Minibinder variants against a TusA family sulfurtransferase

The binder covered a mostly helical surface of a gammaproteobacterial TusA family sulfurtransferase, where a hydrophobic patch lay between an arginine-bearing loop and a cluster of lysines. The first two helices of the 93-residue minibinder faced this site.

Target sequence: MVAHTKRDDAVFLDATGLRCPMPLLKAKKALNEIEPGTRLRVVATDPGSVRDFAVFSEQSGHALLESAEQDGRYTYLLEKRARQRA

Starting binder sequence: SEAEQAAEEAEIEEMLPILEDEVAEADPDDPTELEILASLFLQIIQLALKMSKRIQRAVRNAARRIARRNPKAYRRLMRKFRRWARRNGVSHQ

A model of the two together, with the target as the first chain:
């Protein structure tokens, strides 16, 4: 049964065990490498990443579609914004 | 622990040249991108100040290379660093 296509469609980044700002830096690098509209799912363990990803989404325009915490793991789902023309 | 500290320093060593290239290649006329990158680099500086002299030297050298490749990005970074240093009582060079 295929019932979880949203997770299957996102590029995954494991940032567990990393201190801020490393989870965000790795996520930014991954976002540079994917096409607009592609999603990136990040898992982190540093609670400071919650603020990092919220601020980054607001500044960059990449959509933060999910920000969740469970058992010391923080999961973020970002969607790369449409390309801005200079 | 020693193992945890070594892993943290290795991660910075891996990511620092990537961040350096992003800052150096950033469009000097894109203030939003410069602000994001300068903020990220400042966070790396803050973290590195608590690490080995080897890591601190690596960050300093990366900043020096940015100064040559993208002076406008470097000036924005240094303004943020100096403001942070004053607010936190940190001496800077």
């Amino acid at each position: 049964m295929v019932a979880h296509t949203k997770r299957d469609d996102a590029v995954f980044l494991d940032a567990t065990g990393l201190r801020c700002p490393m989870p965000l830096l790795k996520a930014k690098k991954a976002l540079n490498e994917i096409e607009p509209g592609t999603r990136l799912r990040v898992v982190a363990t540093d609670p400071g990443s919650v603020r990092d990803f919220a601020v980054f989404s607001e500044q960059s325009g990449h959509a933060l579609l999910e920000s969740a915490e469970q058992d010391g793991r923080y999961t973020y789902l970002l969607e790369k914004r449409a390309r801005q023309r200079a | 622990s020693e193992a945890e500290q070594a892993a943290e320093e290795a991660e910075i060593e891996e990511m620092l040249p990537i961040l350096e290239d992003e800052v150096a290649e950033a469009d000097p006329d894109d203030p939003t991108e410069l602000e994001i990158l300068a903020s990220l680099f400042l966070q790396i500086i803050q973290l590195a100040l608590k690490m080995s002299k080897r890591i601190q030297r690596a960050v300093r050298n990366a900043a020096r290379r940015i100064a040559r490749r993208n002076p406008k990005a470097y000036r924005r970074l240094m303004r943020k660093f100096r403001r942070w240093a004053r607010r936190n009582g940190v001496s800077h060079q």

All structures and shifts in binding described here were computed, and none was checked by experiment. Each step was made from, and compared with, the current lead, initially the starting binder. Residues belong to the binder unless labelled as the target's.

Step 1, M15V in helix 1, was predicted to diminish binding. Methionine had reached target M22, L25 and K26, whereas valine touched only target M22. The short, branched side chain probably covered too little of the patch.

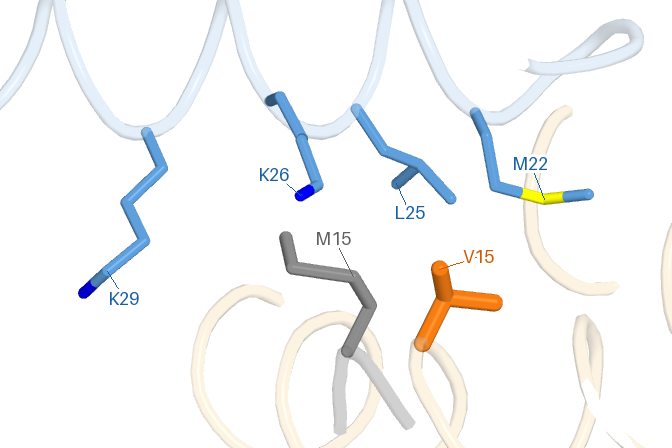
M15V beside target M22, L25 and K26, with the old side chain gray, the new one orange and target residues blue. In every panel, a dashed line is a polar contact in that particular model; the text counts only contacts that most of the models share.

In step 2, E11D+E22R+E35S, predicted affinity decreased sharply. The variant could not be placed reliably on the target. E22 in helix 1 had formed a salt bridge with target K28 and a hydrogen bond with target N32, so arginine may have introduced repulsion, though it was not tested alone.

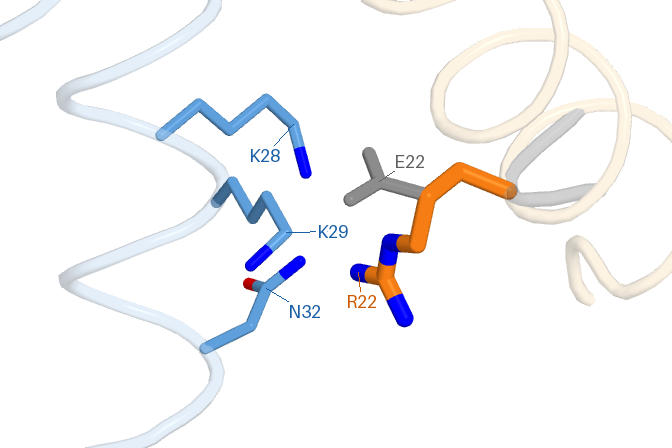
E22R overlaid on the earlier pose, near target K28, K29 and N32.

Step 3, L19V+E35N+I36V, was computed to be unfavorable. V19 in helix 1 still met target L25, V36 in helix 2 kept the isoleucine's partners, and position 35 remained peripheral. The smaller valines may have filled the same spaces less snugly.

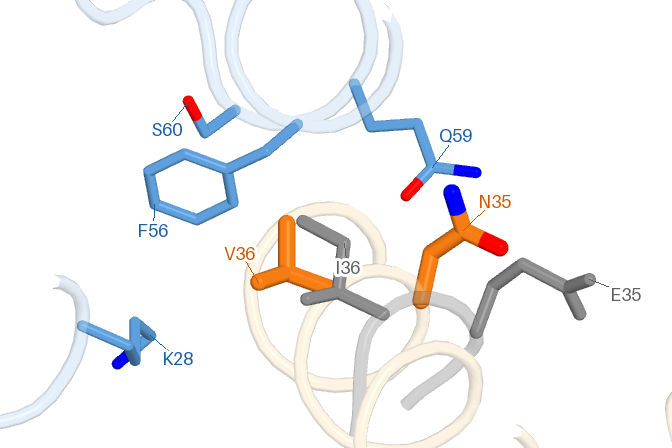
I36V and E35N with target K28, F56, Q59 and S60.

With L47I in helix 2, step 4 left predicted affinity essentially unchanged. Leucine had only grazed target C20, P21 and M22, and isoleucine grazed target P21, suggesting that this position contributed little.

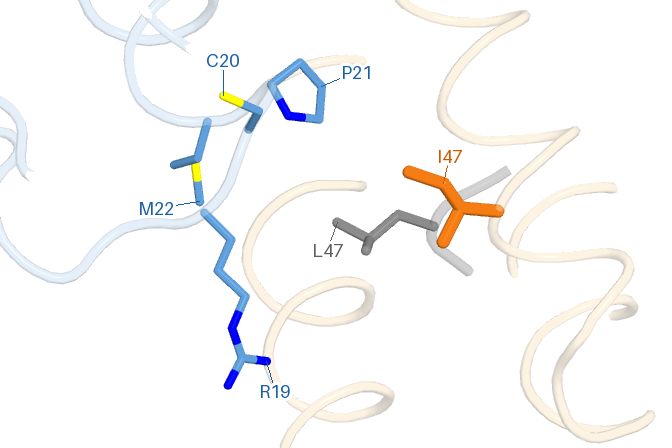
L47I near target C20, P21 and M22.

Step 5, E8H in helix 1, made no appreciable difference to predicted binding. Histidine still rested against target R19 but lacked the salt bridge. E11 formed one with that arginine instead, perhaps compensating.

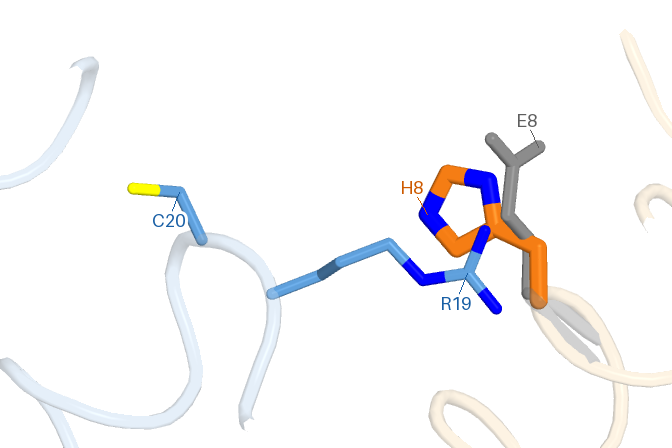
E8H beside target R19 and C20, with the old binder overlaid on the new pose.

Step 6, E11G+I12F+L37F, was predicted to diminish binding greatly, and no dependable complex emerged. E11 and I12 had lain against target M22, and L37 against target K28. Glycine could have loosened helix 1, or the phenylalanines could have crowded the interface.

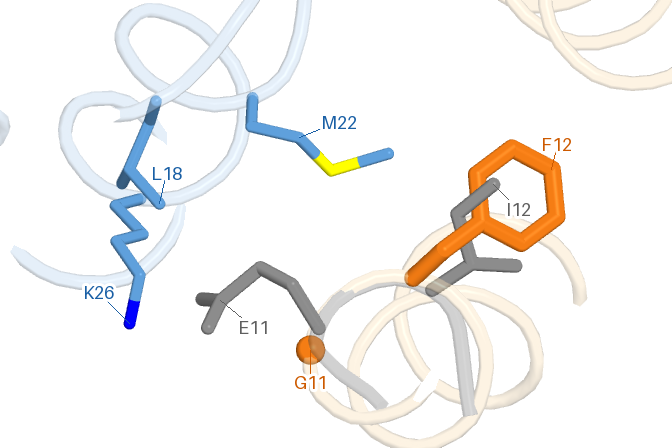
E11G and I12F with target L18, M22 and K26.

Step 7, Q43R+L47N+Y74A, was predicted to boost binding greatly, and this variant became the current lead. In helix 2, R43 kept the glutamine's contact with target P21 and added a salt bridge to target D52. Neither N47 nor A74, in helix 4, touched the target consistently. Helix 1 contacts also shifted, with E11 pairing with target R19 and M15 reaching target P21. The new charge pairs plausibly helped, but no single substitution could be credited.

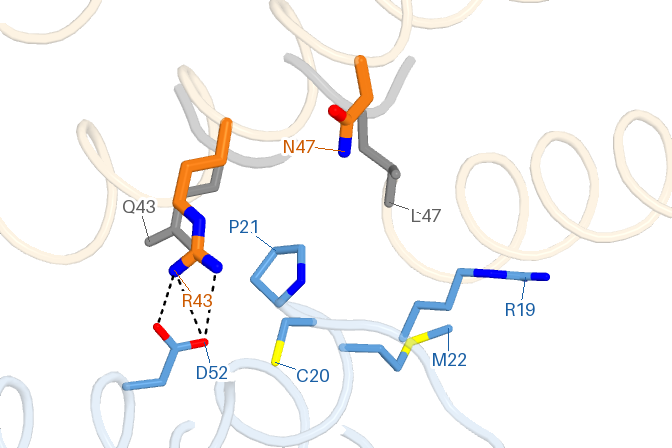
Q43R and L47N with target C20, P21, M22 and D52.

Predicted affinity decreased steeply in step 8, E14R+I18L+E33M. The salt bridges from E14 to target K26 and from E33 to target K28 disappeared. I18 had lain against target L25 and K29, while leucine merely brushed target K26. Removing acids that faced lysines was a likely part of the cost.

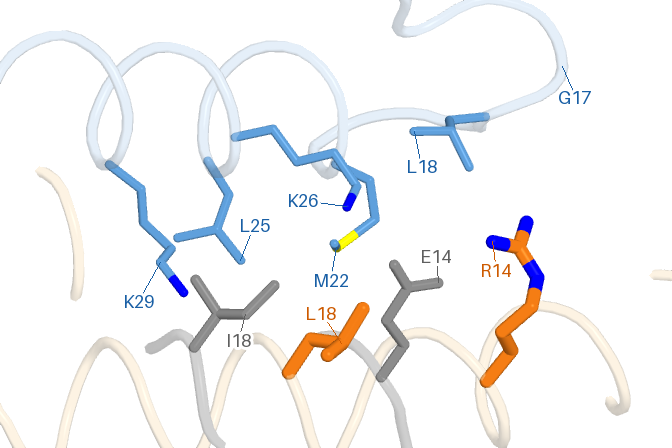
I18L and E14R with target M22, L25, K26 and K29.

Step 9, E11R+L40F+R43F, was computed to be roughly neutral. R11 brought a like charge near target R19 but hydrogen-bonded to the backbone of target C20. In helix 2, F40 added a contact with target L25, while F43 stayed on target P21 without the salt bridge to target D52. Gains and losses may have cancelled.

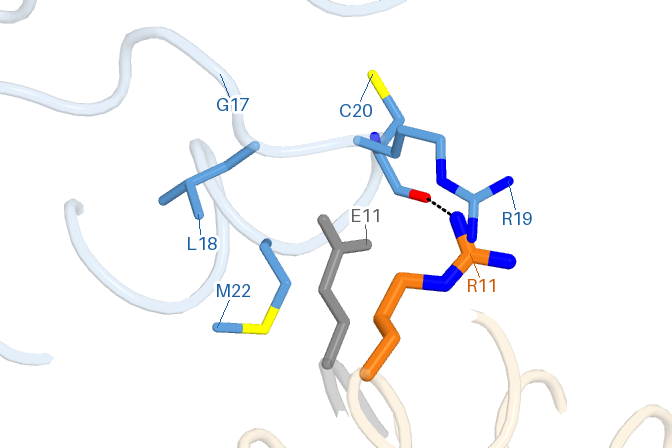
E11R near target R19, C20 and M22.

For step 10, E22V+T32Q+R43L, predicted affinity held about level. V22 and L43 kept nonpolar contacts but gave up the salt bridges to target K28 and D52, and Q32 only skimmed the surface. New pairs, E25 with target K29 and D30 with target R81, possibly made up the difference.

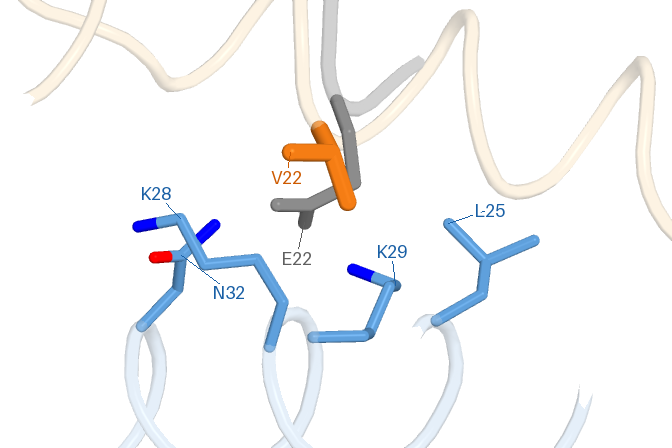
E22V with target L25, K28, K29 and N32.

Step 11, E33Y in helix 2, was computed to be strongly unfavorable, leaving the binding arrangement uncertain. Tyrosine could not reproduce the glutamate's salt bridge to target K28. As the only substitution, it suggested that the negative charge mattered here, although the ring's bulk may also have interfered.

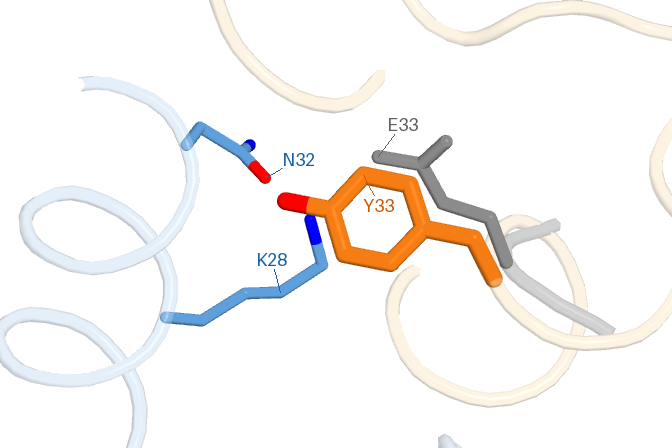
E33Y overlaid on the earlier pose, near target K28 and N32.

In step 12, L37D in helix 2 was predicted to diminish binding. Aspartate replaced the leucine's nonpolar contact with target K28 by a salt bridge. Lysine has a long hydrocarbon stem as well as a charged tip, and position 37 seemed better suited to covering the stem.

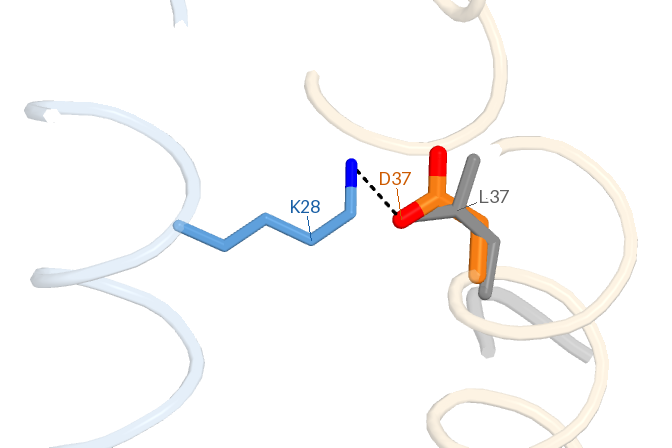
L37D beside target K28.

Step 13, I36L, brought a large decrease in predicted affinity. Isoleucine had nestled among target K28, F56, Q59 and S60, and leucine lost the latter two. Because these side chains are isomers, shape rather than size was the likely cause.

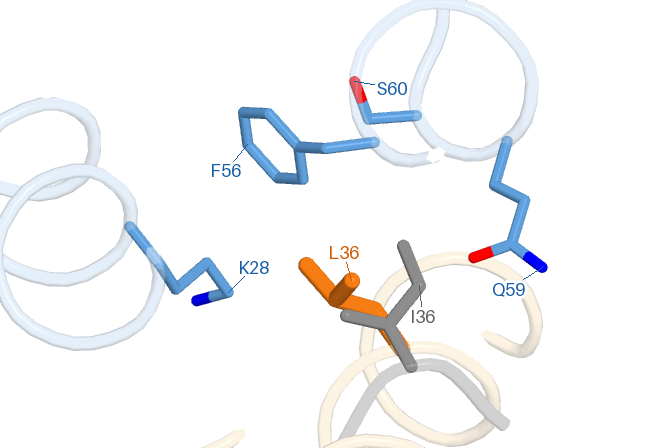
I36L with target K28, F56, Q59 and S60.

L37Q, in step 14, was computed to be highly unfavorable. Glutamine hardly reached target K28, and helix 1 contacts rearranged, with the salt bridge between E11 and target R19 lost. Together with L37D, this pointed to a preference for a hydrophobic residue.

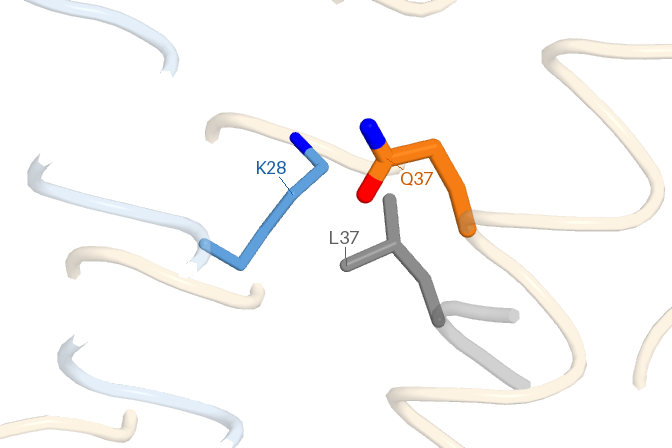
L37Q beside target K28.

Predicted affinity decreased with I36V in step 15. Valine retained the contacts with target K28, F56, Q59 and S60, as in step 3. It shares isoleucine's branching near the backbone but is one carbon smaller, which may explain why it carried a cost, yet a milder one than leucine.

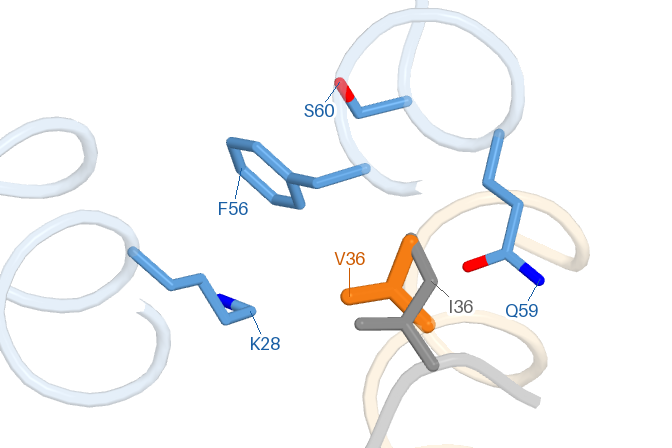
I36V with target K28, F56, Q59 and S60.

Step 16, E11Y+E22S+I36L, was predicted to diminish binding severely. Y11 exchanged the salt bridge with target R19 for a hydrogen bond to its backbone, S22 scarcely reached target K28, and L36 held only target F56. I36L alone had already been very costly, so the share of the other substitutions was unclear.

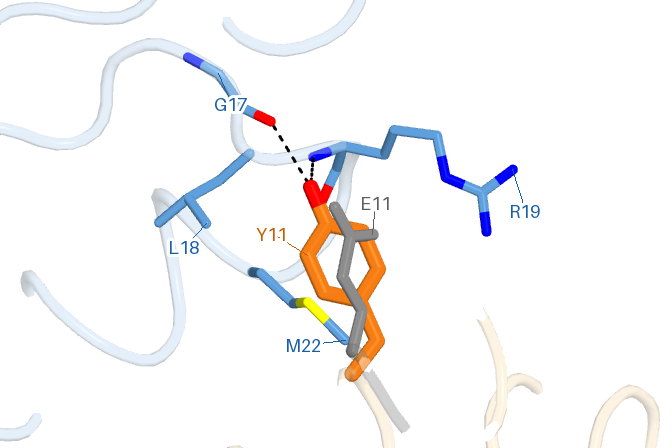
E11Y near target L18, R19 and M22.

In step 17, L77A in helix 4, predicted affinity increased, and the variant became the current lead. Neither leucine nor alanine made a lasting contact with the target, so the contacts did not explain the gain.

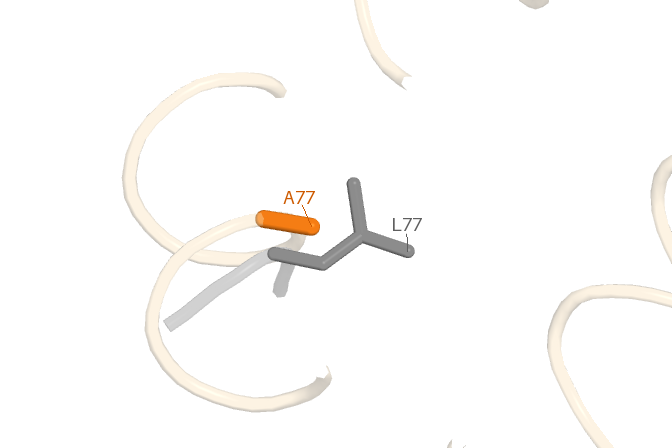
L77A, with no target residue near enough to be drawn.

The best design overall carried Q43R+L47N+Y74A+L77A. Its interface was modelled with confidence, and its predicted binding was far better than that of the starting binder.

Final binder sequence: SEAEQAAEEAEIEEMLPILEDEVAEADPDDPTELEILASLFLRIIQNALKMSKRIQRAVRNAARRIARRNPKAARRAMRKFRRWARRNGVSHQ

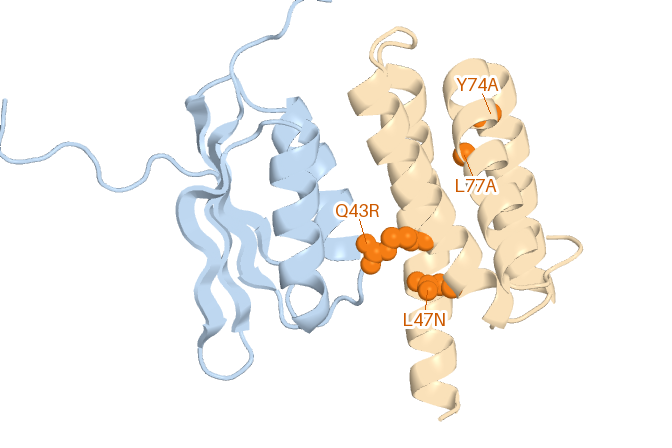
The whole final complex, with the target pale blue, the binder pale orange and side chains that differ from the start as orange spheres.

Overall, the predictions favored a hydrophobic center bordered by charged residues. M15 and L40 covered the patch around target P21 and L25, with long methionine preferred to valine at position 15. Around target K28, the preferred arrangement was isoleucine at 36, nonpolar leucine at 37 and acidic glutamate at 33. At the border, E8 and E11 faced target R19, E14 faced target K26, E22 faced target K28, and R43 reached target D52. Some replacements at 8, 11, 22 and 43 were tolerated when other contacts formed. The predictions argued against shortening M15, shrinking or reshaping I36, making L37 polar or putting tyrosine at 33. Less certainly, since these came only in combinations, they also disfavored arginine at 14 or 22, opposite the target's lysines.